# Tuning a minibinder against a PadR-family regulator

The target is the PadR N-terminal domain-containing protein, a transcription regulator from Eubacteriales.

Target sequence: MKNMASLEETIKENFRYGITDMLILKLLTEEDKYVYQITRDLEEKSNGVFKVSKVSLYIPLNRMAQRHFVEEYKMPIKGGRYRKYYRITETGRNYLNFMEKEYRALHKSTLQIMRGGTETPPRGKAN

Starting binder, 80 residues: QKKKKKDDDDDEDSEDVREIRKMLRFLARMLKKSGHDGSPEVRREILRYLKILLQMIRDEGNPAYKGVEDEIRRMLRELQ

In silico complex, binder last:
């Protein structure tokens, strides 16, 4: 059953869910990565803001593979285990560019509203 | 706070197992609700989701996941 701490986590998840796909694709432009590497990069590069479990990333990664934004391949590792690597495709790169453009527009508009929410709208933008 | 200093691999495997089990409990609750209302679409989505999780676990070949793999297979058998 959810409580007040669960509500805060739900709000955080809602904000991050809309952005996580974009960040995953961005990380994959640097190099092919397996899912654990993606979780570590997200956490490190966001200074802990994007803490995600490996398991929670398999659904979005599967969705992006189905949409042909990424490709999957397996590489054997020691101990008879395998790592599934993800590689961004050209379609994924095009979609990343679209996502970044949309995010930038949303971010800019959000800040304008948050900053300028007075009863007197700005008129002459001298600056 | 859940931050404890342990061997990274052991902590990661335990965390993954806990997260998978939480996800399975959630899906089981949704399946129980769909059985009452008879929503075949919900059952199909749960089935698809379980197959994705099972494939992920099998692809990694991690023996720490054997218990949750067995749970997923049991749930799939009950759905099918």
């Amino acid at each position: 059953m959810k409580n007040m701490a669960s509500l805060e986590e739900t709000i955080k998840e809602n904000f991050r869910y809309g952005i996580t796909d974009m960040l995953i694709l961005k990380l994959l432009t640097e190099e092919d990565k397996y899912v654990y590497q993606i979780t570590r990069d997200l956490e490190e590069k966001s200074n802990g803001v994007f803490k995600v479990s490996k398991v929670s990333l398999y659904i979005p990664l599967n969705r992006m593979a189905q949409r042909h934004f990424v490709e999957e391949y397996k590489m054997p590792i020691k101990g008879g285990r395998y790592r599934k690597y993800y590689r961004i495709t050209e379609t994924g790169r095009n979609y990343l560019n679209f996502m970044e453009k949309e995010y930038r527009a949303l971010h800019k508009s959000t800040l304008q509203i948050m900053r300028g929410g007075t009863e007197t709208p700005p008129r002459g933008k001298a600056n | 706070q859940k931050k404890k200093k342990k061997d990274d691999d052991d902590d990661e495997d335990s965390e993954d197992v806990r997260e998978i089990r939480k996800m399975l409990r959630f899906l089981a609750r949704m399946l129980k609700k769909s059985g009452h209302d008879g929503s075949p679409e919900v059952r199909r989505e749960i089935l698809r989701y379980l197959k994705i999780l099972l494939q992920m676990i099998r692809d990694e070949g991690n023996p720490a996941y054997k218990g949750v793999e067995d749970e997923i297979r049991r749930m799939l058998r009950e759905l099918q």

The site is mostly helical, made up of the target's Lys54, Val55, Ser56, Tyr58, Ile59, Asn62, Arg63 and Gln66, with Ser53 in a loop and Lys84 on a strand. The binder meets it mainly with helices 1 and 2.

Every structure and outcome here comes from computation, not from an experiment. At each step, a script mutates the working design, meaning the best so far, and the result is compared with it.

## Step 1: M56F

Met56, on the binder's helix 2, packs against the target's Tyr58. What happens with phenylalanine in its place?

Prediction: Computed binding goes up, and M56F joins the working design. Phe56 touches the target's Lys54 and Val55 as well as Tyr58, probably because a broad, nonpolar ring covers this patch well. The pose shifts, and the binder's Asp59 gains a hydrogen bond to Tyr58.

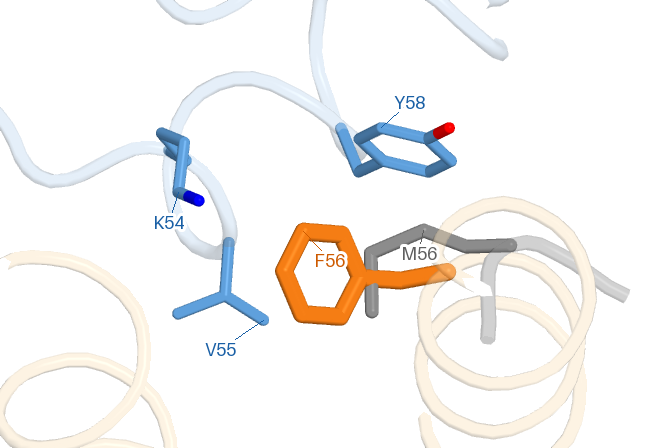
M56F beside the target's Lys54, Val55 and Tyr58, with the old side chain gray, the new one orange and target residues blue. In every panel, a dashed line is a polar contact in that particular model; the text follows the consensus of the predictions, so the two can differ.

## Step 2: D7L/F56Y

The binder's Asp7, in a loop, has no lasting target contact, while Phe56 covers the target's Lys54, Val55 and Tyr58. How do leucine and tyrosine compare?

Prediction: The pair ranks far worse. Leu7 finds the target's Tyr36, but Tyr56 keeps only Tyr58, and the pose moves. A polar hydroxyl may be awkward in this patch, though the two mutations cannot be separated.

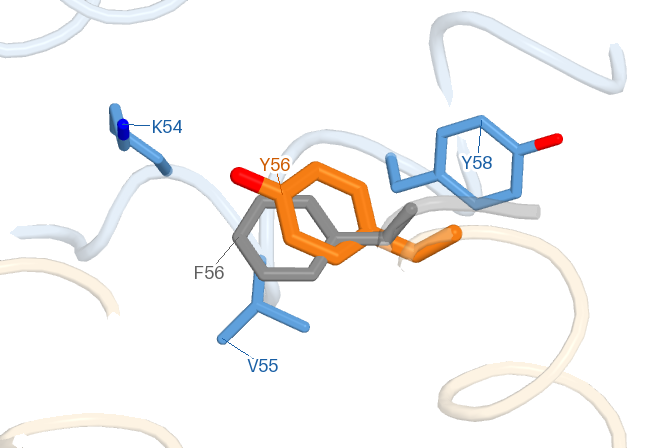
F56Y with the target's Lys54, Val55 and Tyr58.

## Step 3: D9S/E12Q

In the same binder loop, Asp9 forms a salt bridge with the target's Arg83, and Glu12 rests on its Tyr36 and Lys54. What does removing both charges do?

Prediction: Computed binding holds about level, so the working design stays. Ser9 loses the bridge and Gln12 keeps only Tyr36, suggesting that the lost contacts add little.

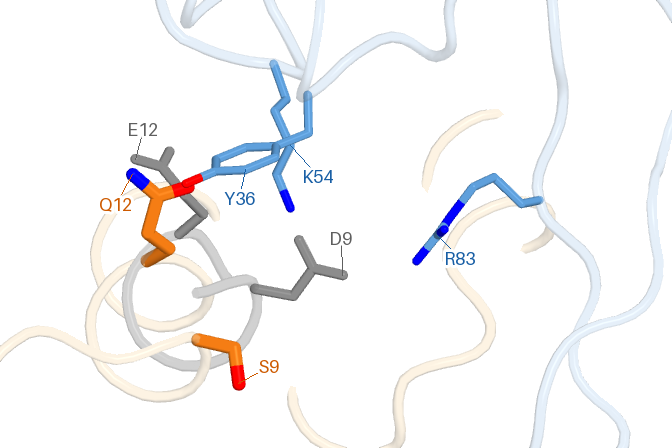
D9S/E12Q with the target's Tyr36, Lys54 and Arg83.

## Step 4: D59T/E60Y

On binder helix 2, Asp59 hydrogen-bonds to the target's Tyr58 and pairs with its Lys84, while Glu60 pairs with its Lys54. Can threonine and tyrosine stand in?

Prediction: Computed binding goes down steeply, and the model cannot place the binder reliably. Losing two acids that face lysines is a plausible cause, but their shares are unknown.

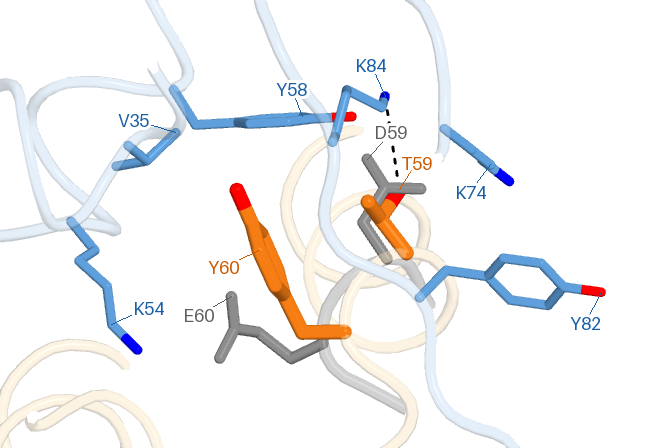
D59T/E60Y with target residues including Lys54, Tyr58 and Lys84.

## Step 5: R48F/Y49I

Earlier in binder helix 2, Arg48 makes no regular target contact and Tyr49 leans on the target's Ile59. How do two hydrophobic replacements fare?

Prediction: This design ranks better, and both mutations carry forward. Phe48 packs on the target's Arg63, Ile49 keeps the Ile59 contact, and the binder's Glu45 gains a salt bridge to Arg63. Trading a positive charge for a ring beside that arginine may help, although neither mutation is tested alone.

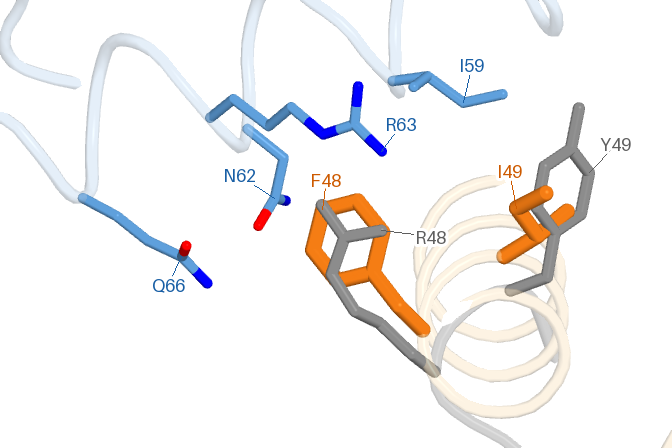
R48F/Y49I with the target's Ile59, Asn62, Arg63 and Gln66.

## Step 6: E19D/E45A

Glu19, on binder helix 1, touches the target's Ser53 and Val55, and Glu45 holds the bridge to its Arg63. What follows from shortening both?

Prediction: Computed binding goes down, and the pair is dropped. Asp19 still touches Val55 and hydrogen-bonds to Ser53, but Ala45 reaches nothing, and the binder's Phe48 comes off Arg63. The loss of both contacts with that arginine is the likelier explanation.

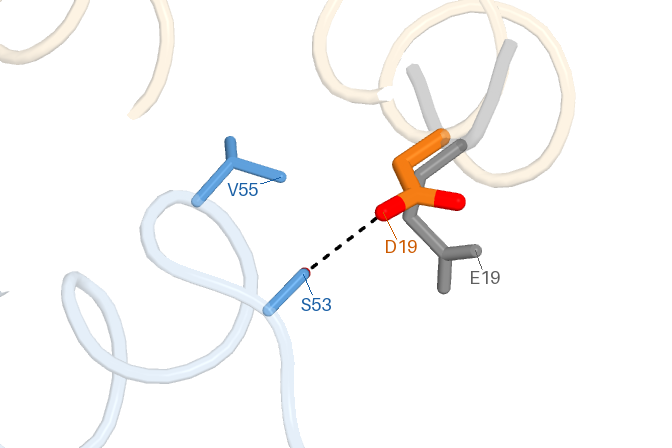
E19D with the target's Ser53 and Val55.

## Step 7: I52N/E60Q

The binder's Ile52, midway along helix 2, packs on the target's Tyr58, Ile59 and Asn62, and Glu60 pairs with its Lys54. What if both become amides?

Prediction: The result ranks much worse. Asn52 hydrogen-bonds to Asn62 but leaves Tyr58 and Ile59, and Gln60 only grazes Lys54. The new hydrogen bond apparently cannot repay the lost nonpolar packing and salt bridge.

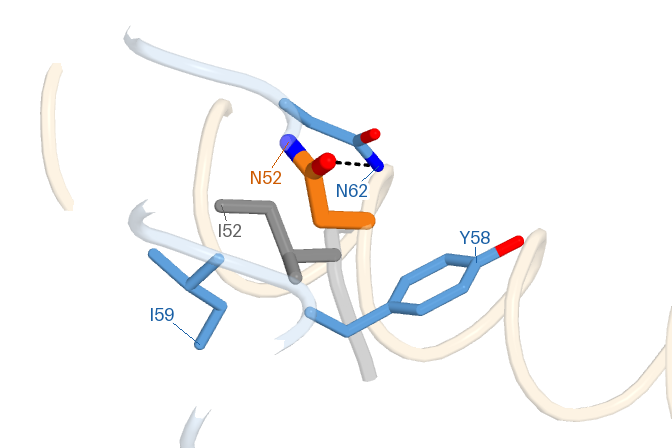
I52N with the target's Tyr58, Ile59 and Asn62.

## Step 8: Q55Y/F56Y

The binder's Gln55 just brushes the target's Tyr58 and Lys84, next door to Phe56 and its Lys54, Val55 and Tyr58 patch. How does a pair of tyrosines do?

Prediction: Down goes computed binding, by a wide margin. In a shifted pose, Tyr55 finds no stable partner. Tyr56 keeps Tyr58 and reaches the target's Asn62 and Glu72, but leaves Lys54 and Val55. This echoes step 2, hinting that the hydroxyl draws the ring off its patch.

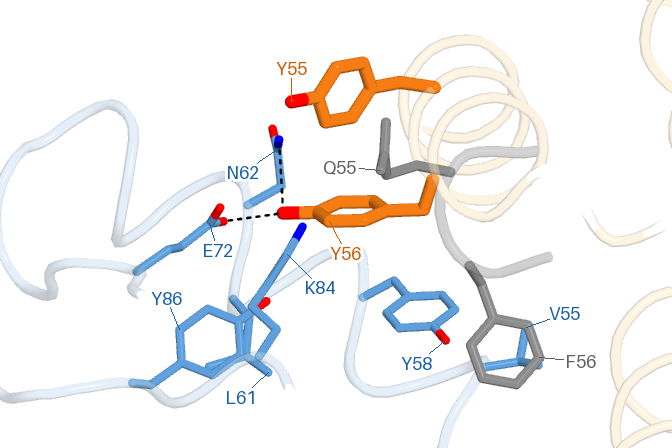
Q55Y/F56Y with target residues including Val55, Tyr58, Asn62 and Glu72.

## Step 9: E45K/L53T

On binder helix 2, Glu45 pairs with the target's Arg63, and Leu53 makes glancing contact with its Val55. What do lysine and threonine bring?

Prediction: The design ranks far worse, with no dependable pose. Lys45 would put like charges together, and threonine could weaken the helix or the binder's core. Either might be responsible.

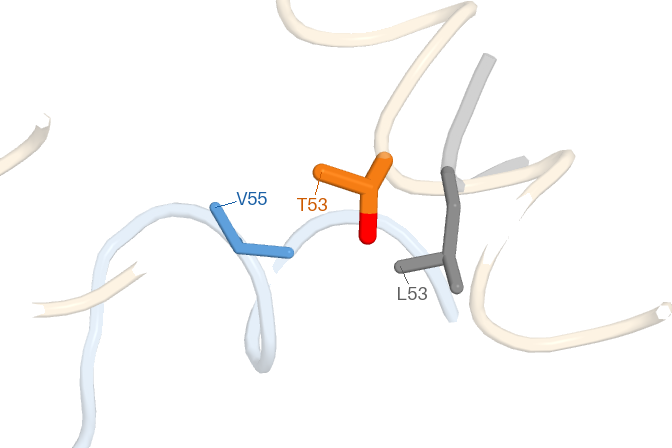
L53T with the target's Val55.

## Step 10: I20V/Q55Y

Ile20, on binder helix 1, packs against the target's Val55, while the binder's Gln55 skims Tyr58 and Lys84. What comes of shrinking the first and enlarging the second?

Prediction: Computed binding goes down sharply, and the binder's placement becomes uncertain. Valine may fall short of the target's Val55, or tyrosine may crowd the interface.

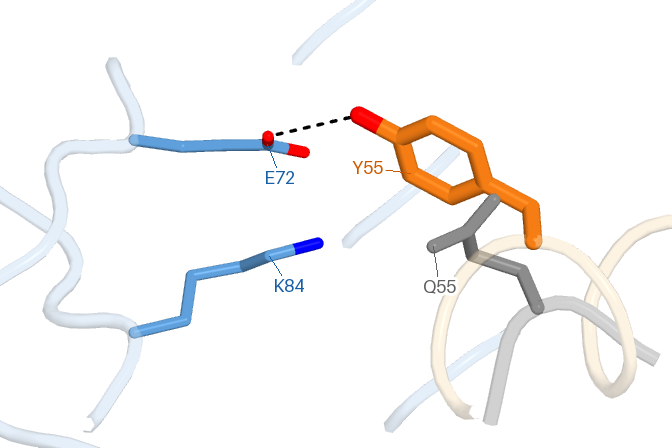
Q55Y with the target's Glu72 and Lys84.

## Step 11: E12D/F56D

The binder's Glu12 now touches the target's Tyr36 and bridges to its Lys54, which Phe56 contacts along with Val55 and Tyr58. How does aspartate do at both positions?

Prediction: It ranks much worse, yielding no convincing complex. Despite the nearby lysine, a short, charged side chain is probably a poor substitute for a ring on this largely nonpolar surface. E12D may also contribute.

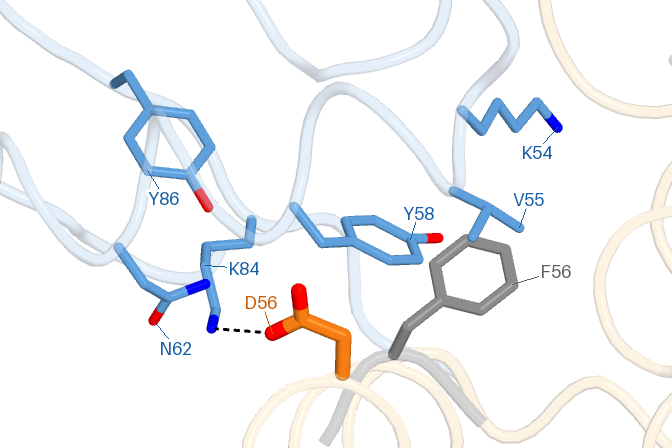
F56D with target residues including Lys54, Val55 and Tyr58.

## Step 12: F56L

The binder's Phe56 spans the target's Lys54, Val55 and Tyr58. Can leucine, also hydrophobic, do the same job?

Prediction: Computed binding goes down a long way. Leu56 keeps Val55 and Tyr58 but misses Lys54, and the binder's Asp59 loses its hydrogen bond to Tyr58. This single mutation suggests that being hydrophobic is not enough, and that the ring's size and shape matter.

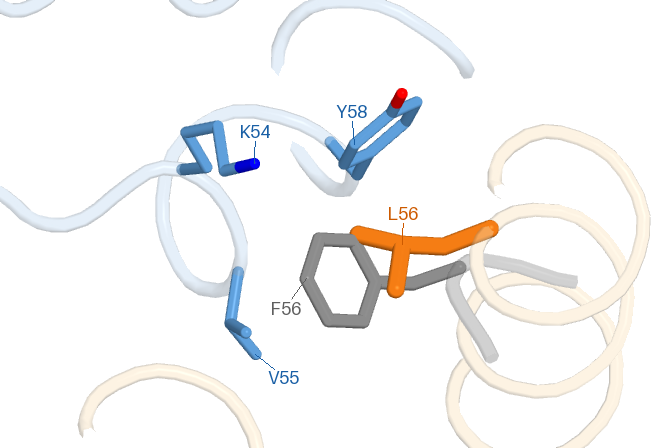
F56L with the target's Lys54, Val55 and Tyr58.

## Step 13: I52A/Q55S

The binder's Ile52 sits against the target's Tyr58, Ile59 and Asn62, and Gln55 lightly touches Tyr58 and Lys84. What happens when both get smaller?

Prediction: The pair ranks better and enters the working design. Ala52 retains Ile59 and Asn62, while Ser55 packs on Tyr58. The binder's Phe48 now reaches Ile59, and its Glu19 hydrogen-bonds to the target's Ser53, although Glu12 leaves Tyr36. Together, the smaller side chains may let helix 2 settle closer.

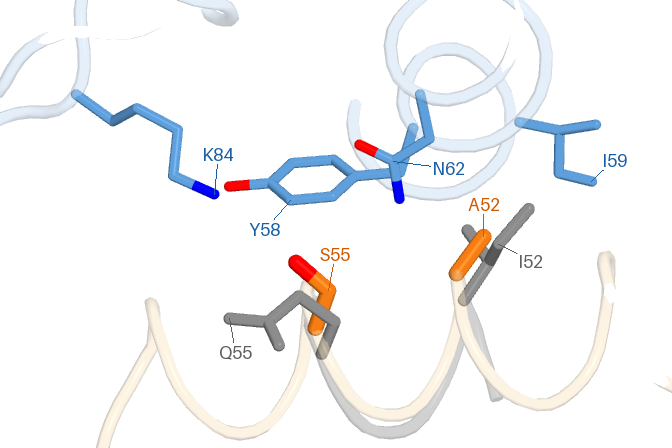
I52A/Q55S with the target's Tyr58, Ile59, Asn62 and Lys84.

## Step 14: K6G

Lys6, in the binder's N-terminal loop, has no persistent target contact. Does glycine make a difference?

Prediction: The ranking is essentially unchanged, and Lys6 stays. Gly6 makes no lasting contact either, as expected for a position away from the interface.

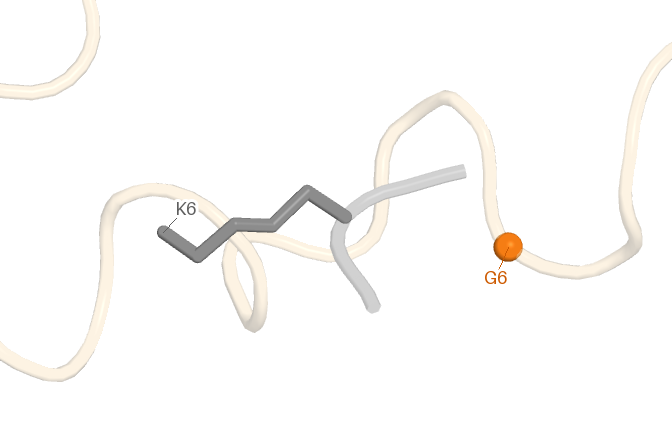
K6G, with the old binder laid onto the new pose and no target residue near enough to draw.

## Step 15: D16F/F56I

Asp16, on binder helix 1, pairs with the target's Lys54 and touches its Val55. Phe56 contacts both, plus Tyr58. What if position 16 takes a ring and position 56 an isoleucine?

Prediction: Computed binding goes down heavily, leaving no trustworthy pose. The pair removes both a charge partner for Lys54 and the ring that leucine could not replace, and either loss could matter.

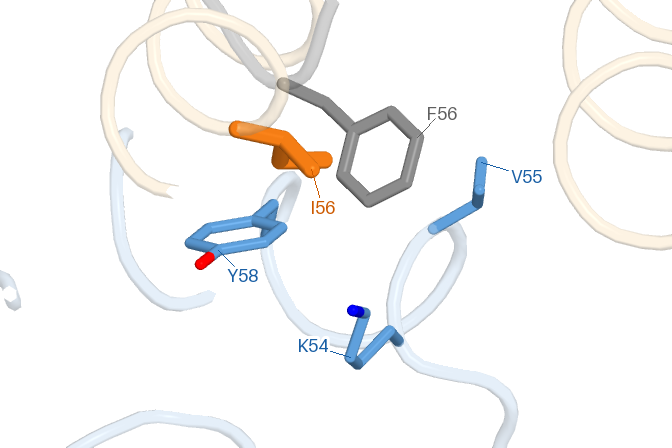
F56I with the target's Lys54, Val55 and Tyr58.

## Step 16: E12Q

In the current working design, the binder's Glu12 has no settled target contact. What does neutral glutamine change?

Prediction: Computed binding stays about the same, and the mutation is not kept. Gln12 merely grazes the target's Lys54. As in step 3, this charge seems dispensable.

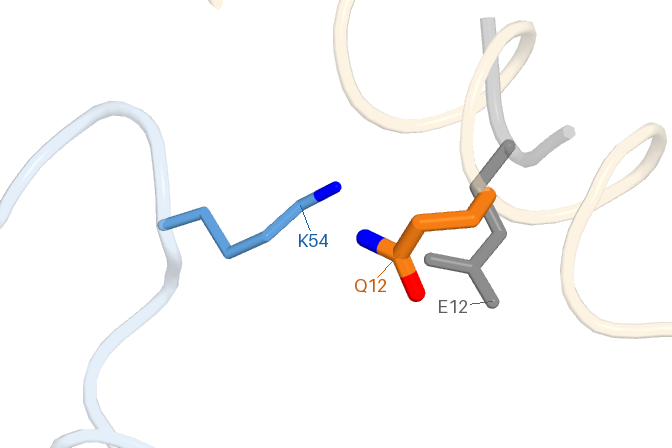
E12Q with the target's Lys54.

## Step 17: A52M

The binder's Ala52 lies against the target's Ile59 and Asn62. How does a long, flexible methionine fit there?

Prediction: It ranks far worse. Met52 touches only Asn62. The binder's Phe48 loses Ile59 and Asn62, and its Glu19 loses the hydrogen bond to the target's Ser53. The extra length probably props the surfaces apart, undoing contacts gained in step 13.

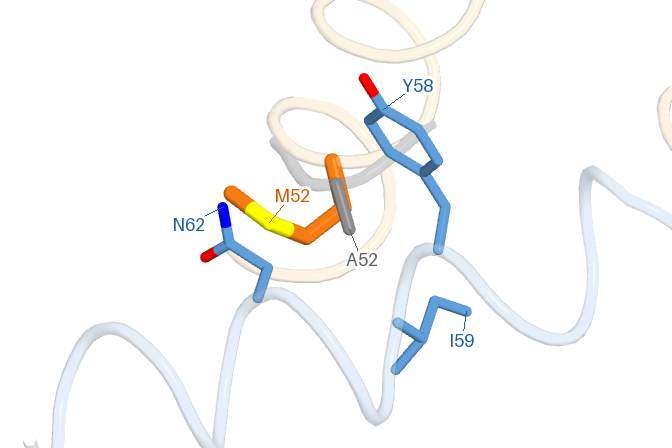
A52M with the target's Tyr58, Ile59 and Asn62.

## Step 18: F56I/E60A

The binder's Phe56 still covers the target's Lys54, Val55 and Tyr58, while Glu60 now only skims Lys54. Where do isoleucine and alanine leave the design?

Prediction: Computed binding goes down greatly, and no reliable pose emerges. With Glu60 making so little contact, losing the ring is the likelier cause, though F56I is never tested alone.

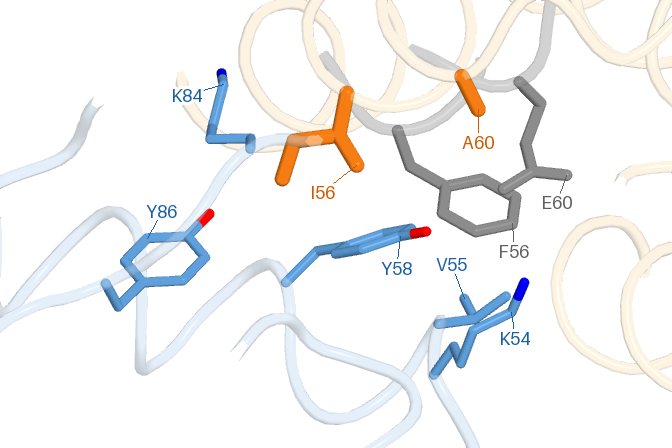
F56I/E60A with target residues including Lys54, Val55 and Tyr58.

## Step 19: K6G/Y65F

Neither the binder's Lys6 nor its Tyr65, on helix 3, keeps a target contact. What do glycine and phenylalanine do together?

Prediction: The design ranks about the same, and neither mutation is adopted. Both new residues remain off the interface. Tyr65 had already lost its starting hydrogen bond to the target's Lys54 in step 1, so its hydroxyl probably has little to offer.

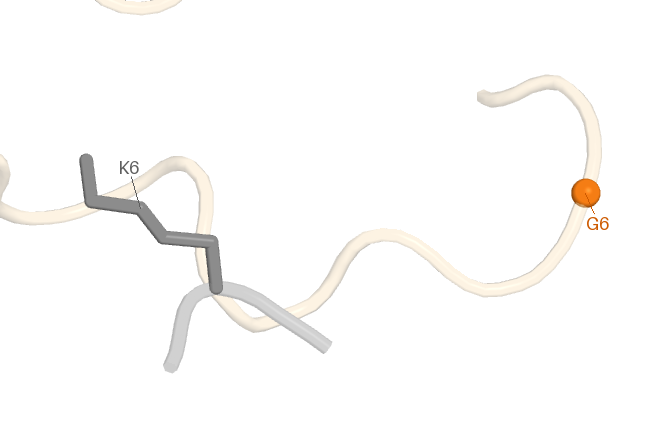
K6G, with the old binder overlaid on the new pose and no target residue within drawing range.

## The final design

The best design is the one from step 13, carrying R48F/Y49I/I52A/Q55S/M56F. It ranks far better than the start, and its predicted interface is confident.

Final sequence: QKKKKKDDDDDEDSEDVREIRKMLRFLARMLKKSGHDGSPEVRREILFILKALLSFIRDEGNPAYKGVEDEIRRMLRELQ

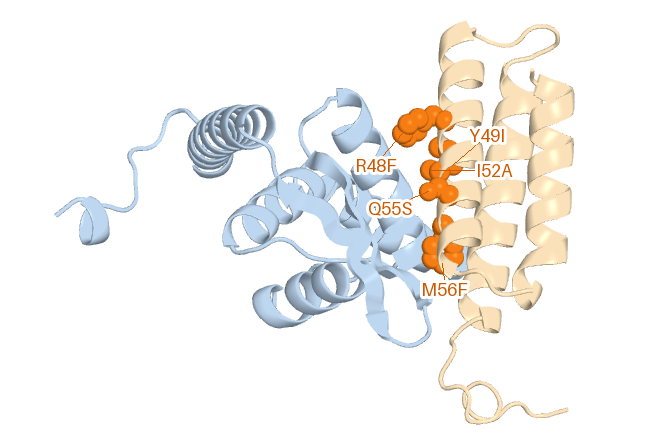
The whole final complex, with the target pale blue, the binder pale orange and side chains that differ from the start as orange spheres.

## What this target wants from a binder

Most clearly, the predictions favor phenylalanine at binder position 56, across the target's Lys54, Val55 and Tyr58. Methionine and leucine rank worse in direct comparisons, and every design with tyrosine, isoleucine or aspartate there ranks far worse, though each carries a second mutation.

Nearby, they favor small side chains: alanine at binder position 52, facing the target's Ile59 and Asn62, together with serine at 55, facing its Tyr58. The binder's Phe48 and Ile49 add hydrophobic cover over Ile59, while Ile20 and Met23 from helix 1 cover the target's Val55.

Around this core, the favored design places acids opposite polar target residues: the binder's Asp16 with Lys54, Glu19 with Ser53, Glu45 with Arg63, and Asp59 with Lys84 and Tyr58. These are only changed in paired mutations, so their individual worth is uncertain.

The predictions argue against methionine at binder position 52 and, less directly, against asparagine there, tyrosine at 55, or removing the acids that face the target's positive charges. The binder's N-terminal loop and helix 3 show no gain from the mutations tried.